User: The target is a bacterial YdhG-like domain-containing protein, and the site is a mostly helical surface where nonpolar side chains lie among charged and polar ones. How can a nanobody cover the greasy part while accommodating neighbours that prefer water?

Target sequence: MADAKTKPTAASVDEYLASRATAQQLVDCHAIMAICARVTGHPPVMWGPSIVGFGSYSYRYDSGHSGTSCLTGLAVRGKELVVYLMVEDPAQMELLTRLGKHRRTAACLYLKRLADVDTAVLEQLIAASVADLQRRYPGATPA

Starting nanobody: DVQLVESGGGLVQPGGSLRLSCAASESLSSIKLMAWYRQGPGEQRELVAVILRSGGTNYADSVKGRFTISRDNAKNMVYLLMSNLRPEDTAVYYCNRNPNAPWGQGTQVTVSS

Structure prediction before any mutation:
Amino acid sequence: MADAKTKPTAASVDEYLASRATAQQLVDCHAIMAICARVTGHPPVMWGPSIVGFGSYSYRYDSGHSGTSCLTGLAVRGKELVVYLMVEDPAQMELLTRLGKHRRTAACLYLKRLADVDTAVLEQLIAASVADLQRRYPGATPA
Amino acid sequence: DVQLVESGGGLVQPGGSLRLSCAASESLSSIKLMAWYRQGPGEQRELVAVILRSGGTNYADSVKGRFTISRDNAKNMVYLLMSNLRPEDTAVYYCNRNPNAPWGQGTQVTVSS
């Protein structure tokens, strides 16, 4: 899940990737971006200085504060790639067992190389996360 | 699907140069990213160089400053100009648009005195 204060910008995705990614990470990012674009139906957009996001949804806290976040996306962080997705139900957790080498938190999946994972499983995880967010936030709009 | 045919490999002395070619069966103008990979004996295939449709390039540290990737959209060709070759550059070289797409047969480069 992207940071709640992070917002879409007009900054260049290509420039971001050129400044952060190794050659191998650049190939991997474009493969992941193709997946995210297929699943969401939207082009990549920079969110803040460091997140390549796809689509958007709106949320509102009980305090009355509201914000937006991307439906999914990626970032380059040192030697790792981050994929922003949530895993909630047992079917999604089963997919993680078949994914390959990874590390995760509640809203982030960390990969060193796309070659370490099954991309069909990764696509299913991204699709499930996007569908879950759209179900939870029915006003979600494409970016 | 895009079919890719690599050529231009051969035997070369250390310090020498070669230009590899990758012929694509479909227009490169629709392909955002093309890359060269190599695989040495007993090693995993590794990325060497990347070129975007926009013209941006990126290189593995091991070849930076010695190798140049380029593309000719009119001829549907991607090239790898290799200069100042070293024995450790010996490998089969492949082009591809991503690691999950089908691989060609590659072209052998051997750097030997």

Advisor: In the starting model, the binder's Leu33, Leu47, Val50 and Leu52 cover a stretch formed by the target's Ala23, Gln24, Val27 and His30, while binder Lys32 forms a salt bridge with target Asp14. All structures and binding effects here are computed, and would take experiments to confirm.

User: What does A35Y do in CDR1?

Advisor: A35Y is expected to hurt. The binder's Ala35 only grazes target Val27, and with tyrosine there the complex cannot be modelled reliably. There may be too little room for a ring. The starting sequence remains the working design.

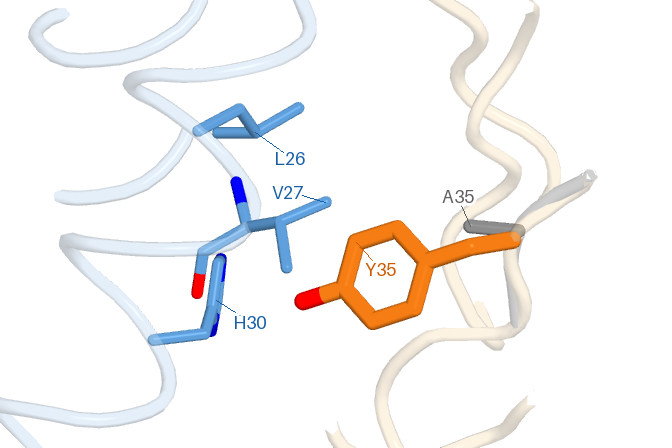
A35Y is overlaid on the earlier pose near target Leu26, Val27 and His30, with the old side chain gray, the new one orange and target residues blue. Here and below, any dashes link polar atoms that lie close in one sampled model; the discussion ignores those that don't recur across predictions.

User: And L33M, in the same loop?

Advisor: This variant scores below the working design, so leucine stays. Binder Leu33 rests against target Val27 and His30, whereas the methionine version has no dependable placement. Both side chains are nonpolar, which suggests that leucine's branched shape matters too.

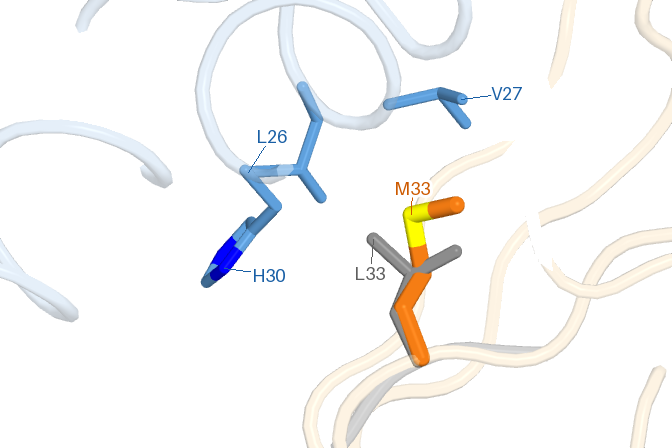
L33M is superimposed on the earlier pose beside target Leu26, Val27 and His30.

User: What about G56L in CDR2?

Advisor: G56L is predicted to boost binding greatly, and it enters the working design. Binder Gly56 has no lasting contact with the target, but leucine reaches Asp14. Even a charged residue has carbon atoms to lean against, so the gain plausibly comes from covering surface that glycine leaves open.

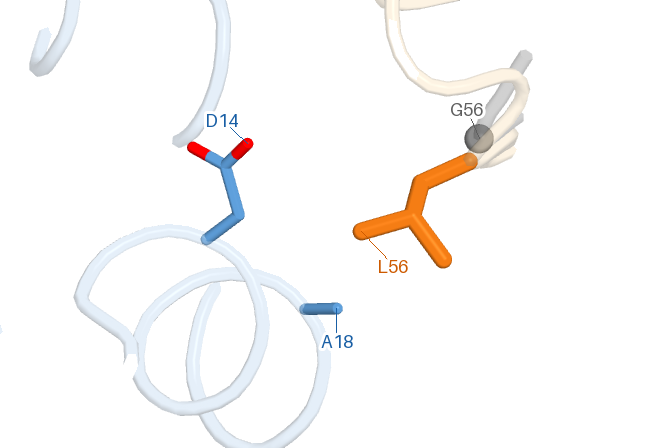
G56L is shown with target Asp14 and Ala18.

User: How does P99E fare in CDR3?

Advisor: It is expected to help and is carried forward. Binder Pro99 just brushes target Val27, while glutamate makes a hydrogen bond to target Gln24 and a salt bridge with target Arg113. It also lies near the target's negative Asp28, but the new partners seem to outweigh that repulsion. Elsewhere, binder Asn58 gains contact with target Leu26.

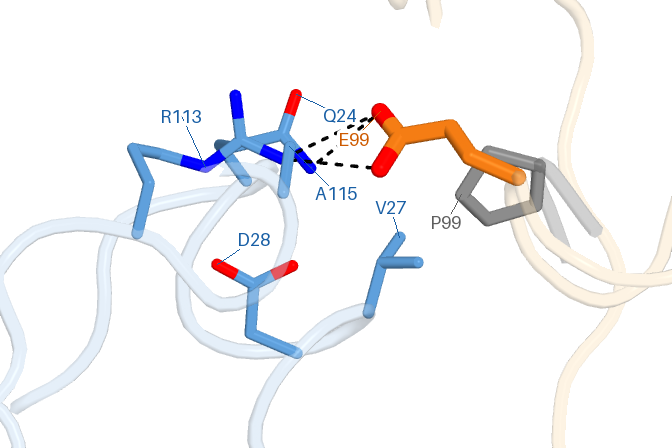
P99E appears among target Gln24, Val27, Asp28, Arg113 and Ala115.

User: What happens with N58G?

Advisor: N58G scores about level with the working design, which keeps asparagine. In CDR2, Asn58 hydrogen-bonds to the backbone of target Ala21 and lies against Ala23 and Leu26. Glycine retains only a faint touch on Ala23, while binder Val50 picks up target Val27. That may compensate, or the hydrogen bond may be worth little more than one to water.

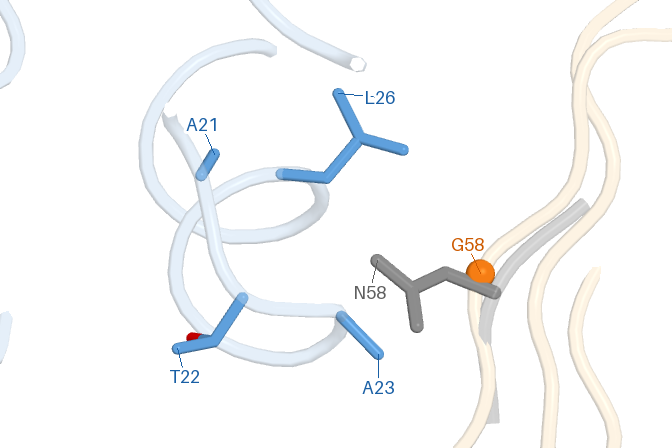
N58G is drawn with target Ala21, Thr22, Ala23 and Leu26.

User: What is the prediction for L33H?

Advisor: L33H is predicted to diminish binding sharply and is set aside. In the working design, Leu33 now meets the target's Leu26, Val27 and His30. Histidine yields no trustworthy arrangement of the complex, perhaps because a flat, polar ring suits this largely nonpolar patch poorly.

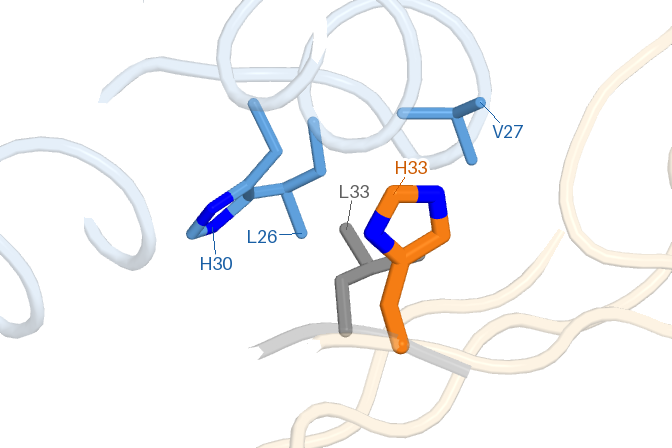
L33H is shown beside target Leu26, Val27 and His30.

User: And L52F in CDR2?

Advisor: That variant scores far below the working design. Binder Leu52 sits against target Asp14 and His30, and with phenylalanine the binder's position becomes uncertain. The larger, rigid ring may not fit between them, so leucine is retained.

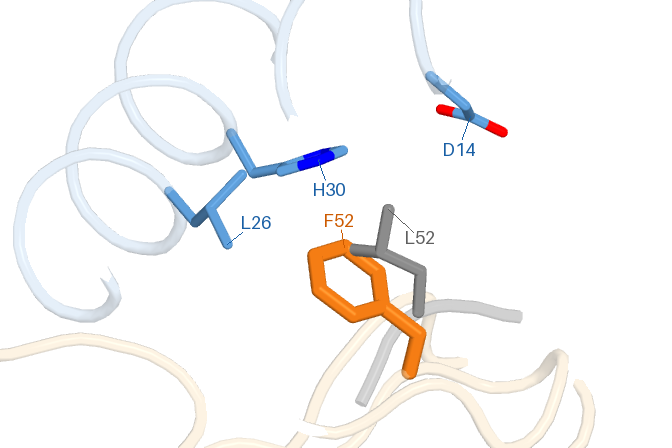
L52F is shown with target Asp14, Leu26 and His30.

User: What comes of L33E+Y59S?

Advisor: Together they are expected to hurt badly, and neither is kept. Beforehand, binder Leu33 covers target Leu26, Val27 and His30, and Tyr59 in CDR2 skims target Ala23. Afterwards, no reliable binding geometry emerges. Burying a charge at position 33 is a plausible cost, but the pair does not separate that from the loss of tyrosine.

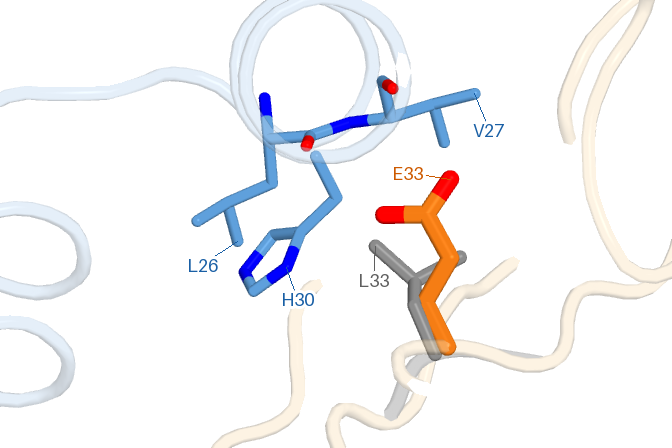
The L33E change is overlaid on the earlier pose near target Leu26, Val27 and His30.

User: How does L33F compare?

Advisor: L33F scores far below the working design and is dropped. Phenylalanine still meets target Val27 and His30 but loses leucine's contact with Leu26, while binder Leu56 gains target Glu15 and Ala18. Nonpolar character alone is apparently insufficient at position 33, and extra contacts elsewhere need not mean a better fit.

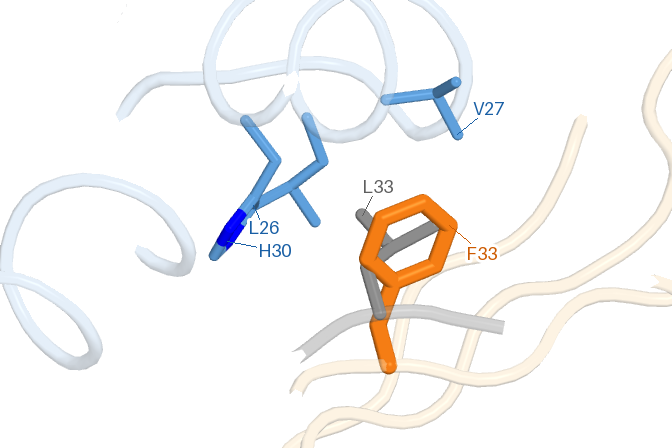
L33F appears with target Leu26, Val27 and His30.

User: What about R97K in CDR3?

Advisor: Predicted binding is essentially unchanged, so arginine stays. Binder Arg97 has only marginal contact with target Val27, and lysine makes no consistent contact. This fits a swap that preserves charge at the fringe of the interface.

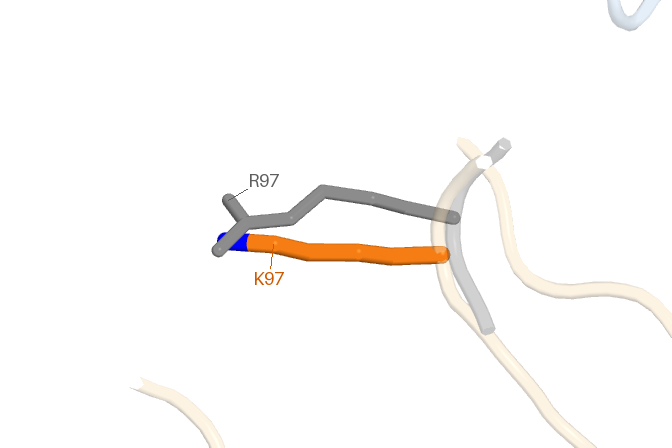
R97K is shown with no target residue near enough to draw.

User: What does K32P+T57S do?

Advisor: The pair is predicted to boost binding, and both changes join the working design. In CDR1, proline gives up Lys32's salt bridge to target Asp14 but stays against His30. Position 57 in CDR2 has no persistent contact either way. Meanwhile, binder Ser54 settles against Asp14 with a backbone hydrogen bond, binder Leu56 gains target Glu15, and binder Asn58 loses target Leu26. Exchanging Asp14's partner may let CDR2 sit more snugly, though neither change can be credited alone.

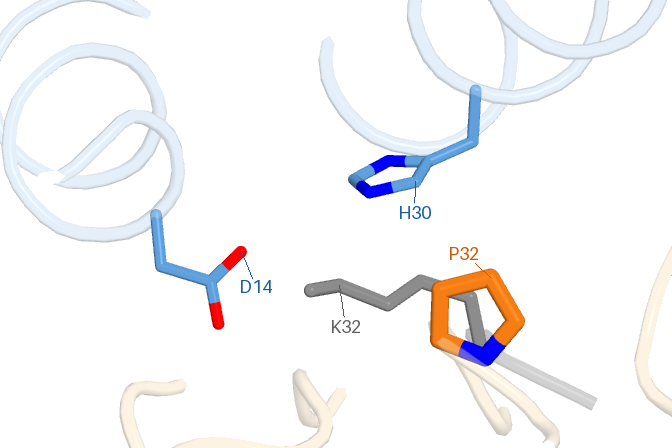
The K32P change is drawn with target Asp14 and His30.

User: And L56W?

Advisor: L56W is expected to hurt, so Leu56 remains. Leucine lies along target Asp14, Glu15 and Ala18, whereas tryptophan meets Ala18 and Leu26. Binder Ser54 also loses its hold on Asp14, hydrogen bonds included. Taken with the glycine result, this suggests that the position benefits from a side chain, but that too much bulk disturbs its neighbours.

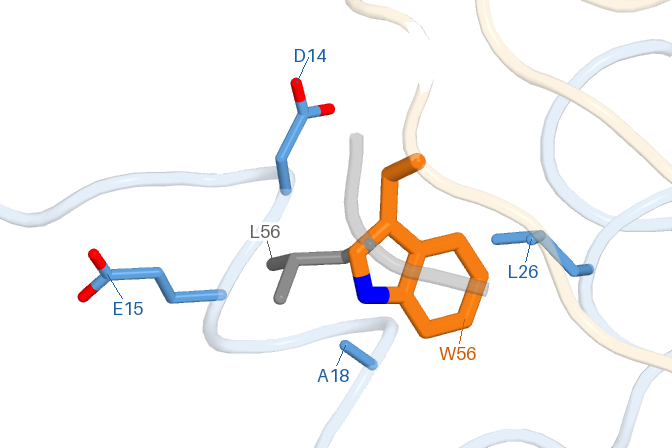
L56W is shown among target Asp14, Glu15, Ala18 and Leu26.

User: What is the effect of A101G in CDR3?

Advisor: A101G scores above the working design and is adopted. Neither alanine nor glycine here makes sustained contact with the target, so direct contacts do not explain the gain. Binder Glu99 does come to rest against target Val27, possibly because a more flexible loop can adjust.

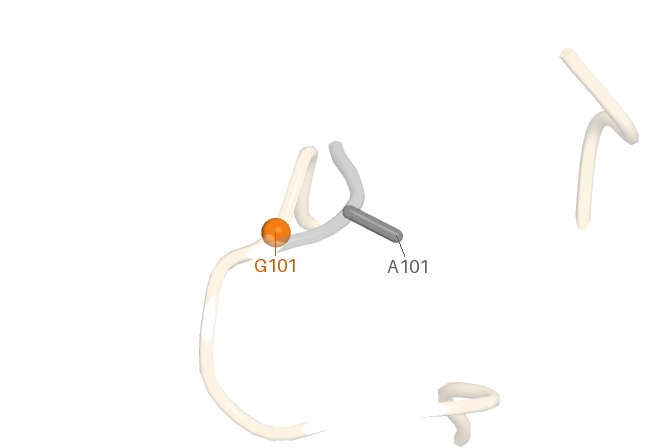
A101G is shown without target residues, as none lies close enough.

User: How about L33G?

Advisor: It is predicted to diminish binding severely, and the working design keeps Leu33. Glycine removes the side chain that spans target Leu26, Val27 and His30, and the binder no longer finds a well-defined position. An unfilled gap or a looser CDR1 could be responsible.

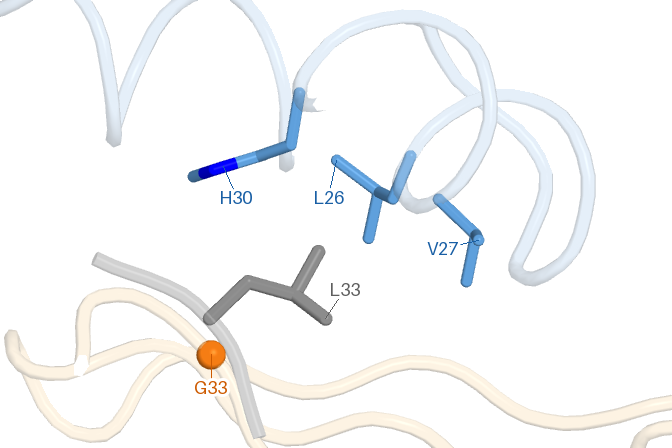
L33G is drawn beside target Leu26, Val27 and His30.

User: And V50F+Y59L in CDR2?

Advisor: This variant scores far below the working design and is not kept. Binder Val50 nestles against target Ala23 and Leu26, with Tyr59 only just reaching Ala23. With both replaced, the modelled complex is unreliable. Crowding by phenylalanine is a reasonable guess, but neither change is tested alone.

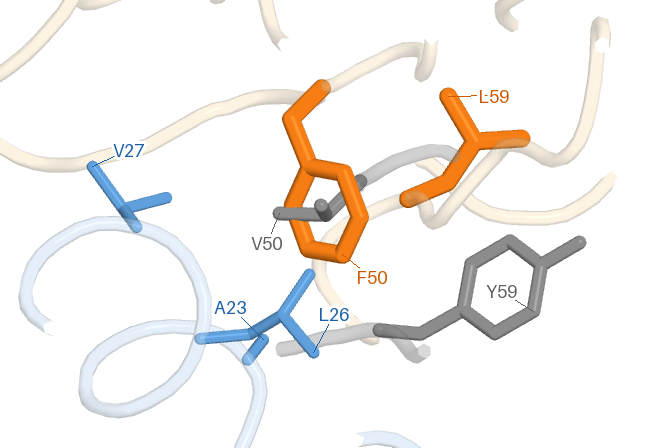
V50F+Y59L is shown with target Ala23, Leu26 and Val27.

User: Which design comes out best overall?

Advisor: The one carrying K32P+G56L+T57S+P99E+A101G. It scores far above the start, and its interface is predicted with confidence.

Final sequence: DVQLVESGGGLVQPGGSLRLSCAASESLSSIPLMAWYRQGPGEQRELVAVILRSGLSNYADSVKGRFTISRDNAKNMVYLLMSNLRPEDTAVYYCNRNENGPWGQGTQVTVSS

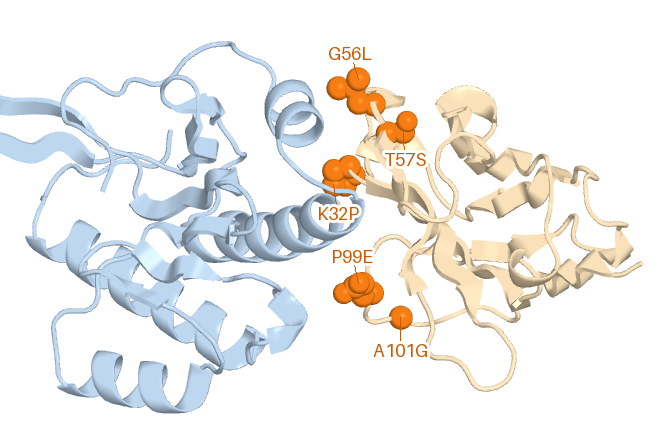
The whole final complex has the target in pale blue and the binder in pale orange, with side chains that differ from the start as orange spheres.

User: What does this target want from a binder?

Advisor: The predictions favor a core of branched, nonpolar side chains. Binder Leu33 covers target Leu26, Val27 and His30, and outscores every replacement tried. Around it, framework Leu47 meets target Ala23, Gln24 and Val27, Val50 meets target Ala23 and Leu26, and Leu52 meets target Asp14 and Leu26. Leucine at binder position 56 extends the cover over target Asp14, Glu15 and Ala18.

At the rim, they favor matched polar partners: binder Ser54 for target Asp14, and binder Glu99 for target Gln24 and Arg113. The binder's Gly101 is also preferred, as are Pro32 and Ser57 taken together, while N58G and R97K make little difference.

They argue against replacing Leu33, and against aromatic bulk at binder positions 33, 35, 52 and 56, and possibly 50, where the evidence comes only from a paired change.